Mutations at the interface of an antibody Fv with aldolase FrzH

The target is aldolase FrzH from leotiomyceta, possibly a single domain of it, and the binder is an antibody Fv. All structures and effects are computational, so a prediction, not an experiment, decides how each mutant fares.

Target sequence: MAKHITSSEYDAVIATAYCYVEAMEKGSSKRAKEGFHPDGGIYGYVDGEFKGGSISNLFDFLDQSPEGHKIKAHLDVIAMTPTTAIVKTEVEMNPPETDYTDFLGMVKIDGKWQIVSKIFHSYPR

Starting design: VH: EVQLVESGGGLVQPKGSLKLSCAASGFTFSKYGFNWVRQAPGKGLEWVARISIWFKKPVTYYADSVKDRFTISRDDSQSMLYLQMNNLKTEDTAMYYCVRQKRQYWGQGTSVTVSS VL: DIQMTQSPASLSASVGETVTITCRASGNKEGYAAWFQQKQGKSPQLLVYNDDKLADGVPSRFSGSGSGTQYSLKINSLQPEDFGSYYCQHYSYPQYTFGGGTKLEIK

Numbering is sequential along each chain. Binder residues are labelled heavy or light, and all others belong to the target.

The starting design sits across a target helix, Ser56 to Gln64, and the loop that follows it. Heavy Trp54 and Phe55 rest against the helix and neighbouring strands, while heavy Lys102 hydrogen bonds to the backbone around the helix end. The light chain covers target Pro66 to Lys70 and Asn94 to Glu97, with light Asp51 forming a salt bridge to Lys70. This design serves as the current lead until a mutant replaces it.

1. Heavy Tyr32Leu changes a CDR-H1 residue that only grazes target Gln64. Predicted binding is unchanged, and the lead stays. Leucine lies loosely near Asp63 and Gln64, suggesting that the aromatic ring contributes little.

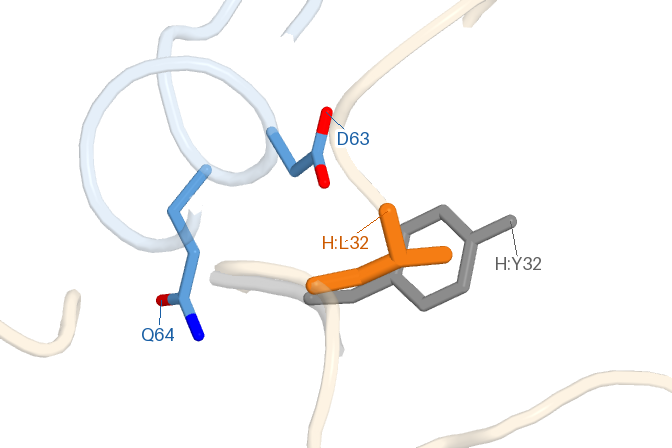
Heavy Tyr32Leu beside target Asp63 and Gln64, with the old side chain gray, the new one orange and target residues blue. Dashes in these pictures mark polar contacts in a single prediction; the text counts only contacts that most of the models share.

2. Heavy Lys102Asn/Gln104Met alters CDR-H3, where the lysine hydrogen bonds to the backbone of target Gly27, Leu62, Asp63, Ser65 and Pro66, and the glutamine brushes Glu67. The mutant scores far below the lead. Heavy Asn102 merely skims Glu67, and heavy Met104 makes no lasting contact. The likely cost is the lysine's ammonium group, which suits the carbonyl oxygens exposed where a helix ends, although the mutations are not separated.

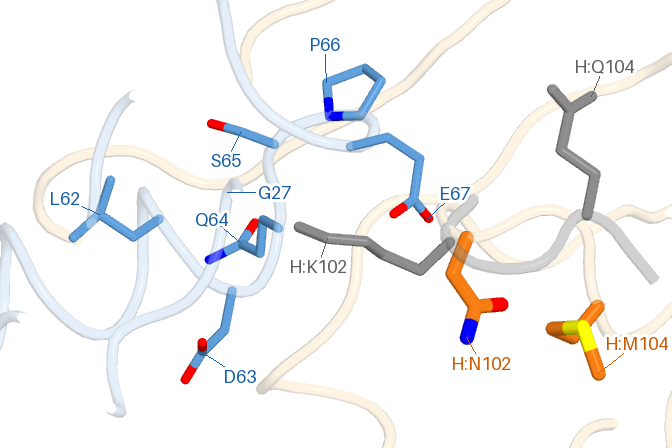
Heavy Lys102Asn/Gln104Met with target Gly27 and Leu62 to Glu67.

3. Heavy Ser52Glu with light Ser92Arg replaces serines that, respectively, graze target Gln64 and hydrogen bond to Glu97. The prediction is about level, and neither is kept. The glutamate packs on Phe61 and Gln64, while the arginine forms a salt bridge with Glu97 and bonds to the Asn94 and Pro95 backbone. Light-chain contacts lost at Lys70 and Pro95 may offset these additions.

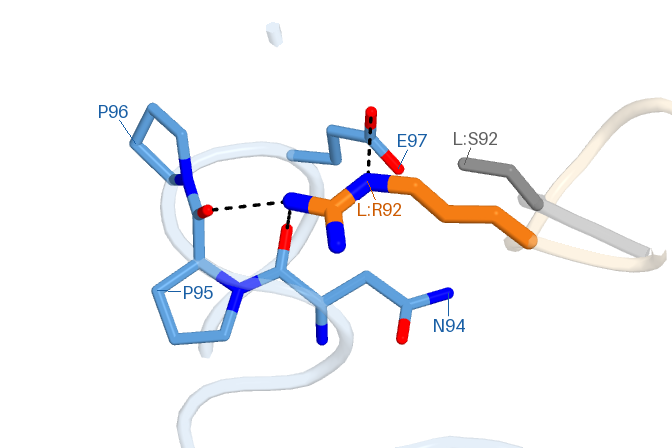
Light Ser92Arg near target Asn94 to Glu97, with the old binder laid onto the new pose.

4. Heavy Gly33Ser/Arg103Lys changes a glycine lying close to target Gln64 and an arginine whose backbone bonds to Glu67. Predicted binding holds steady, leaving the lead in place. Heavy Lys103 keeps the backbone bond, which needs no particular side chain. Heavy Ser33 gains a hydrogen bond to Gln64 as heavy Ser30 loses one, possibly an even trade.

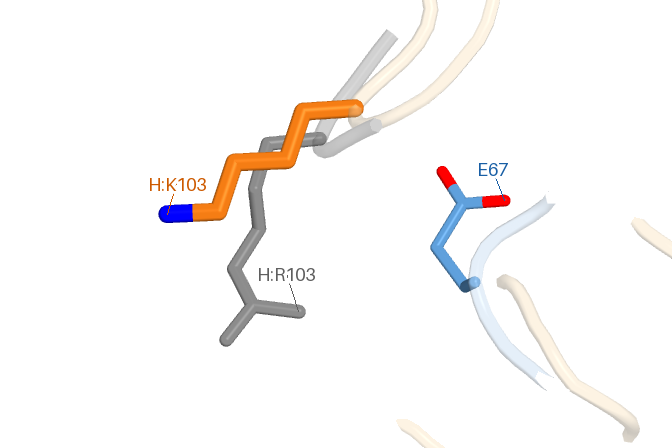
Heavy Arg103Lys beside target Glu67.

5. Heavy Tyr32Arg returns to the tyrosine at the edge of target Gln64. Predicted binding is stronger, and this mutant becomes the current lead. The arginine only brushes Asp63 and Gln64, as leucine did, so contacts do not explain the difference. Its positive charge may complement the acidic helix end.

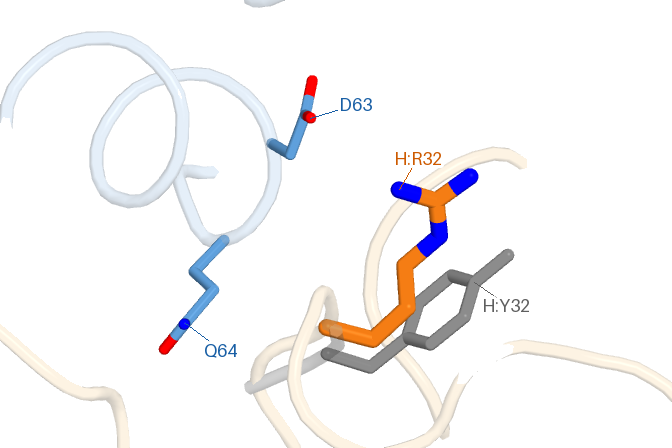
Heavy Tyr32Arg near target Asp63 and Gln64.

6. Heavy Lys102Trp replaces the lysine bonded to the backbone of target Gly27, Leu62, Ser65 and Pro66. The result is a large predicted loss. Tryptophan makes none of those bonds and only glances off Gly27 and Asp63. This lone mutation isolates the lysine's importance, probably because a rigid, neutral ring cannot serve a cluster of carbonyls.

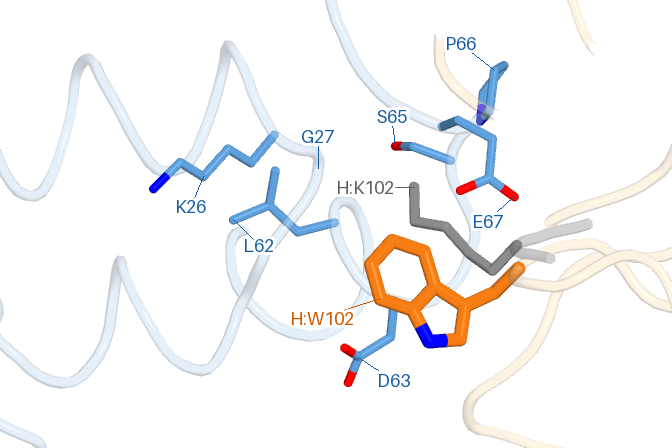
Heavy Lys102Trp with target Gly27, Leu62, Asp63 and Ser65 to Glu67.

7. Heavy Ser52Met/Phe55Trp enlarges CDR-H2 residues, the serine barely reaching target Gln64 and the phenylalanine lying on Lys51, Gly52 and Asn57. The pair comes out ahead in the prediction and is carried forward. Methionine packs on Gln64, and tryptophan extends the ring's contacts to Ile42. Heavy Arg32 and Gln101 also gain bonds to the Asp63 and Gln64 backbone. Fuller packing plausibly helps, but neither mutation can be credited alone.

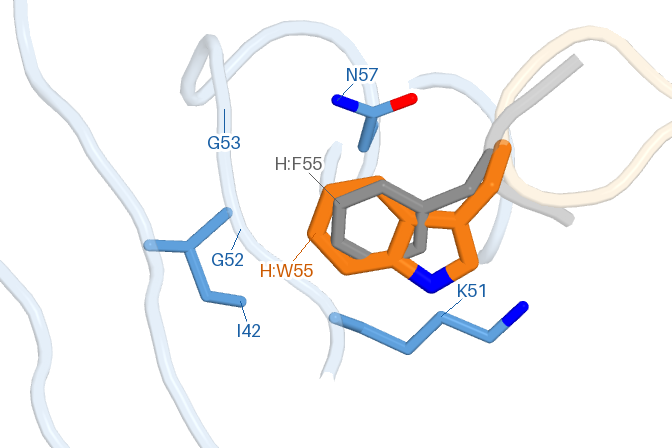
Heavy Phe55Trp against target Ile42, Lys51 to Gly53 and Asn57.

8. Heavy Trp55Phe/Arg103Gly reverts the ring that reaches target Ile42 and removes the side chain of the residue backbone-bonded to Glu67. The mutant scores about the same as the lead, which is retained. Phenylalanine gives up Ile42 but touches Gly53, and glycine has no stable contact. Either aromatic ring appears adequate and heavy Arg103 dispensable, though new bonds from heavy Arg50 to Gln64 and Ser65 may compensate.

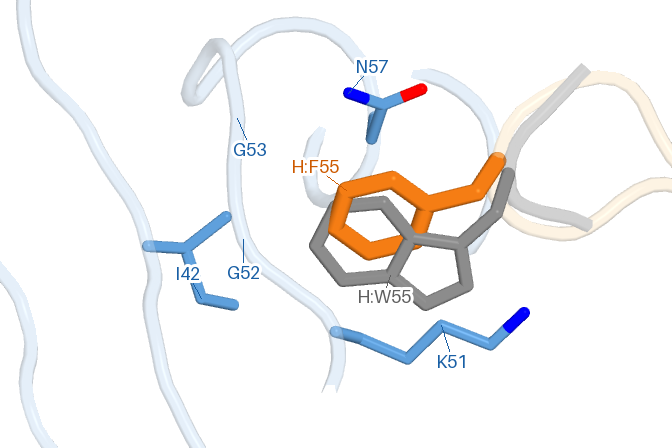
Heavy Trp55Phe against target Ile42, Lys51 to Gly53 and Asn57.

9. Heavy Lys31Asp/Arg50Pro changes residues in slight contact with the target, the lysine at Asp63 and Gln64, the arginine at Pro66. Predicted binding is much weaker. Aspartate remains peripheral and proline makes no steady contact, but heavy Arg32 and Gln101 lose their backbone bonds and heavy Lys56 its salt bridge to Asp60. Aspartate may repel the acidic helix, or proline may distort the strand supporting CDR-H2.

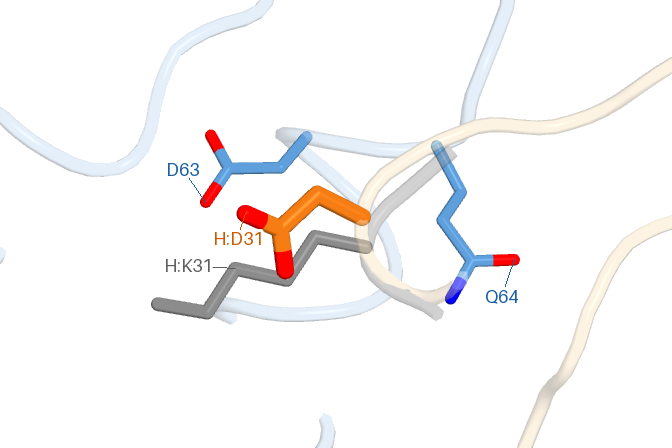
Heavy Lys31Asp near target Asp63 and Gln64.

10. Heavy Arg32Asp with light Gly31Ile replaces the arginine now bonded to the target Asp63 backbone and a glycine whose backbone bonds to Lys70. The mutant falls behind in the prediction. Both bonds disappear, with aspartate only grazing the helix and isoleucine packing on Asn94 and Pro95. Charge reversal near Asp63 and added bulk in CDR-L1 are both plausible causes.

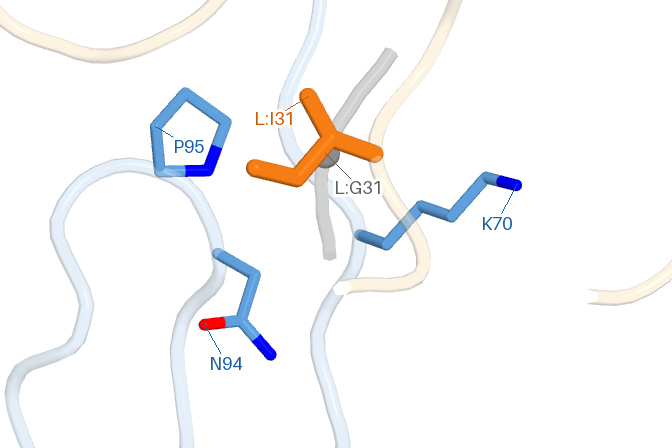
Light Gly31Ile with target Lys70, Asn94 and Pro95.

11. Heavy Trp55Leu with light Tyr32Trp alters the ring on target Ile42, Lys51, Gly52 and Asn57 and the ring on Gly68 to Lys70. Predicted binding is sharply reduced. Leucine retains only Lys51 and Asn57, whereas light Trp32 adds Glu67, Pro95 and a bond to the Gly68 backbone. The flat surface at Gly52 may need an aromatic partner, or the larger light-chain ring may shift the fit despite its extra contacts.

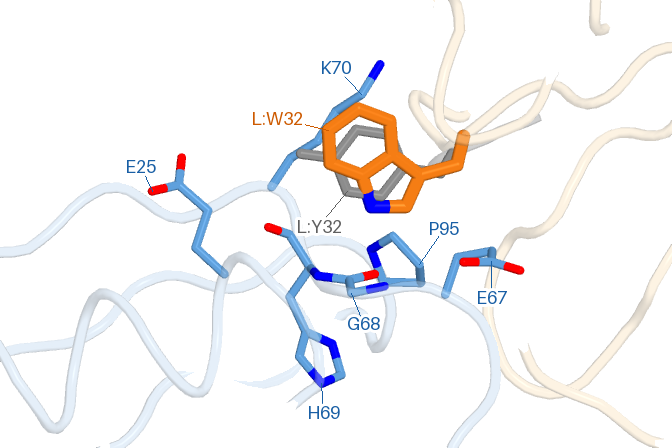
Light Tyr32Trp beside target Glu67 to Lys70 and Pro95.

12. Light Lys29Tyr/Tyr32Asp changes a lysine that forms a salt bridge with target Glu97 and the tyrosine covering Gly68 to Lys70. This mutant scores below the lead. Light Tyr29 finds no regular partner, and light Asp32 barely meets the loop. The pair sheds packing and a charge pair while placing an acid near Glu67, any of which could be responsible.

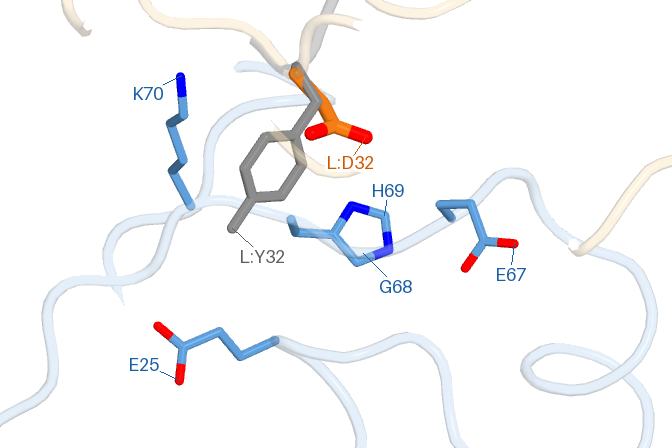
Light Tyr32Asp near target Glu25 and Glu67 to Lys70.

13. Heavy Lys102Arg/Arg103Gln exchanges the lysine at the target's helix end and the arginine backbone-bonded to Glu67. A large predicted loss follows. Heavy Arg102 still bonds to Gly27, Leu62, Ser65 and Pro66 but no longer packs on Asp63 or Glu67, and heavy Gln103 loses the backbone bond. These contacts hardly explain so steep a drop. Since heavy position 103 has tolerated lysine and glycine, the broad guanidinium group of heavy Arg102 is the likelier misfit.

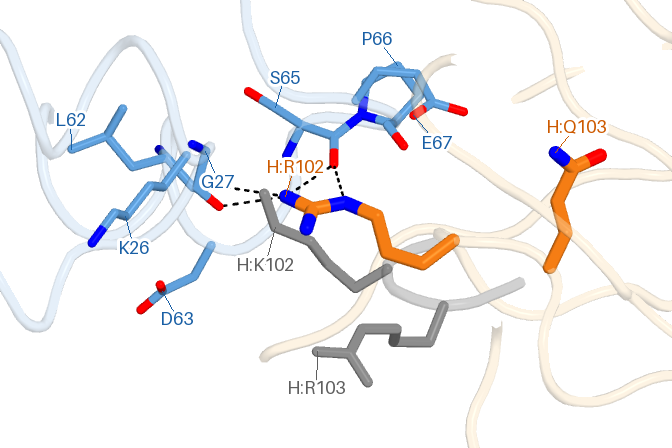
Heavy Lys102Arg/Arg103Gln with target Gly27, Leu62, Asp63 and Ser65 to Glu67.

14. Heavy Trp54Phe/Lys102Ser shrinks the ring on target Val46 and Phe61 and the lysine that bonds around the helix end. Predicted binding is weaker. Phenylalanine preserves the packing and adds Lys51, but serine makes none of the lysine's hydrogen bonds. Its short reach is the probable cause.

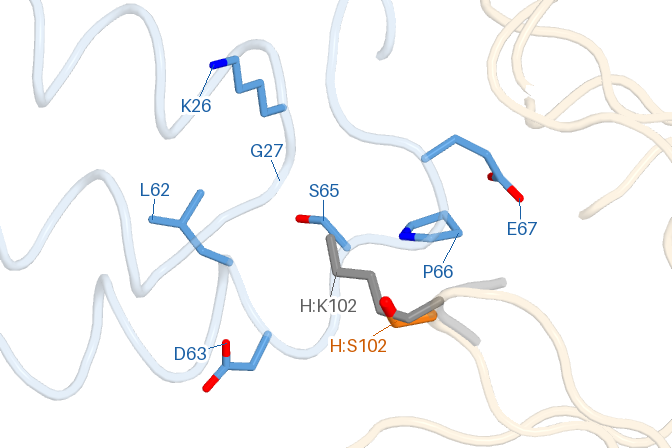
Heavy Lys102Ser with target Gly27, Leu62, Asp63 and Ser65 to Glu67.

15. Heavy Gln101Thr with light Gly31Ser changes a glutamine that bonds to the target Gln64 backbone and packs on Pro66, and the glycine backbone-bonded to Lys70. Predicted binding is improved, making this the current lead. Both bonds survive, threonine and heavy Met52 now pack on Ser65, and heavy Arg50 rests on Pro66. The shorter threonine may let the loop settle closer, outweighing the lost salt bridge from light Lys29 to Glu97, although the serine could also contribute.

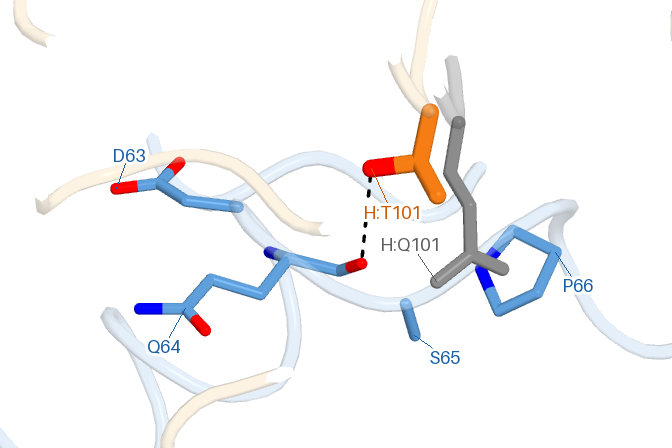
Heavy Gln101Thr against target Asp63 to Pro66.

16. Heavy Thr101Val with light Ala34Val replaces the threonine bonded to the target Gln64 backbone and an alanine with no steady target contact. The mutant comes out behind in the prediction and is dropped. Heavy Val101 retains only Pro66, the neighbouring packing by heavy Arg50 and Met52 is lost, and light Val34 stays clear of the target. Valine resembles threonine in shape but lacks its hydroxyl, which points to the missing hydrogen bond, though an indirect effect of light Val34 remains possible.

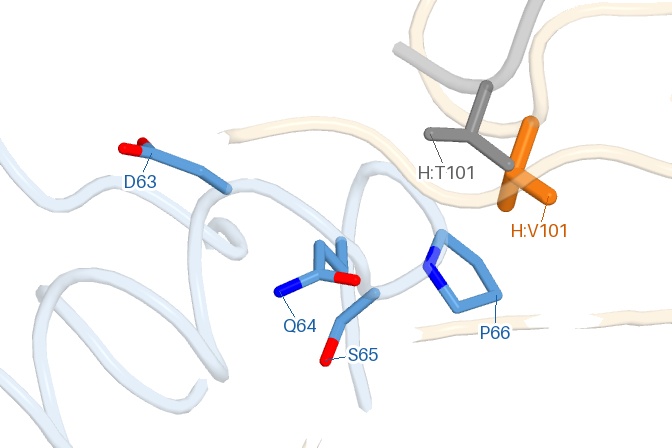
Heavy Thr101Val against target Asp63 to Pro66.

The best design is mutant 15, carrying heavy Tyr32Arg/Ser52Met/Phe55Trp/Gln101Thr and light Gly31Ser. Its interface is confidently modelled, and its predicted binding is far stronger than at the start.

Final design: VH: EVQLVESGGGLVQPKGSLKLSCAASGFTFSKRGFNWVRQAPGKGLEWVARIMIWWKKPVTYYADSVKDRFTISRDDSQSMLYLQMNNLKTEDTAMYYCVRTKRQYWGQGTSVTVSS VL: DIQMTQSPASLSASVGETVTITCRASGNKESYAAWFQQKQGKSPQLLVYNDDKLADGVPSRFSGSGSGTQYSLKINSLQPEDFGSYYCQHYSYPQYTFGGGTKLEIK

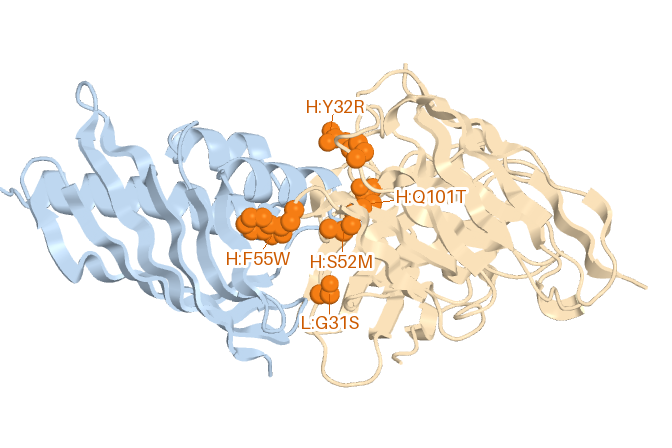
The final complex, with the target pale blue, the binder pale orange and side chains that differ from the start as orange spheres.

The predictions favor a binder that grips the target's helix end and the following loop, from Leu62 to Pro66. The clearest preference is lysine at heavy 102, bonding to backbone carbonyls, since every mutant that replaces it scores lower, even with arginine. Nearby, they favor arginine at heavy 32 and a small hydrogen bond donor at heavy 101. The leading designs also place methionine at heavy 52 against Gln64, and aromatic rings at heavy 54 and 55 over Phe61 and the adjacent strands. On the light chain, they keep a small residue at 31, tyrosine at 32 and aspartate at 51 around target Lys70, whereas heavy 103 appears permissive.

The features to avoid, inferred from paired mutations, are acids facing target Asp63 or Glu67, proline at heavy 50, bulk at light 31, and loss of the ring at heavy 55 or light 32. Extra contacts alone do not ensure a predicted gain.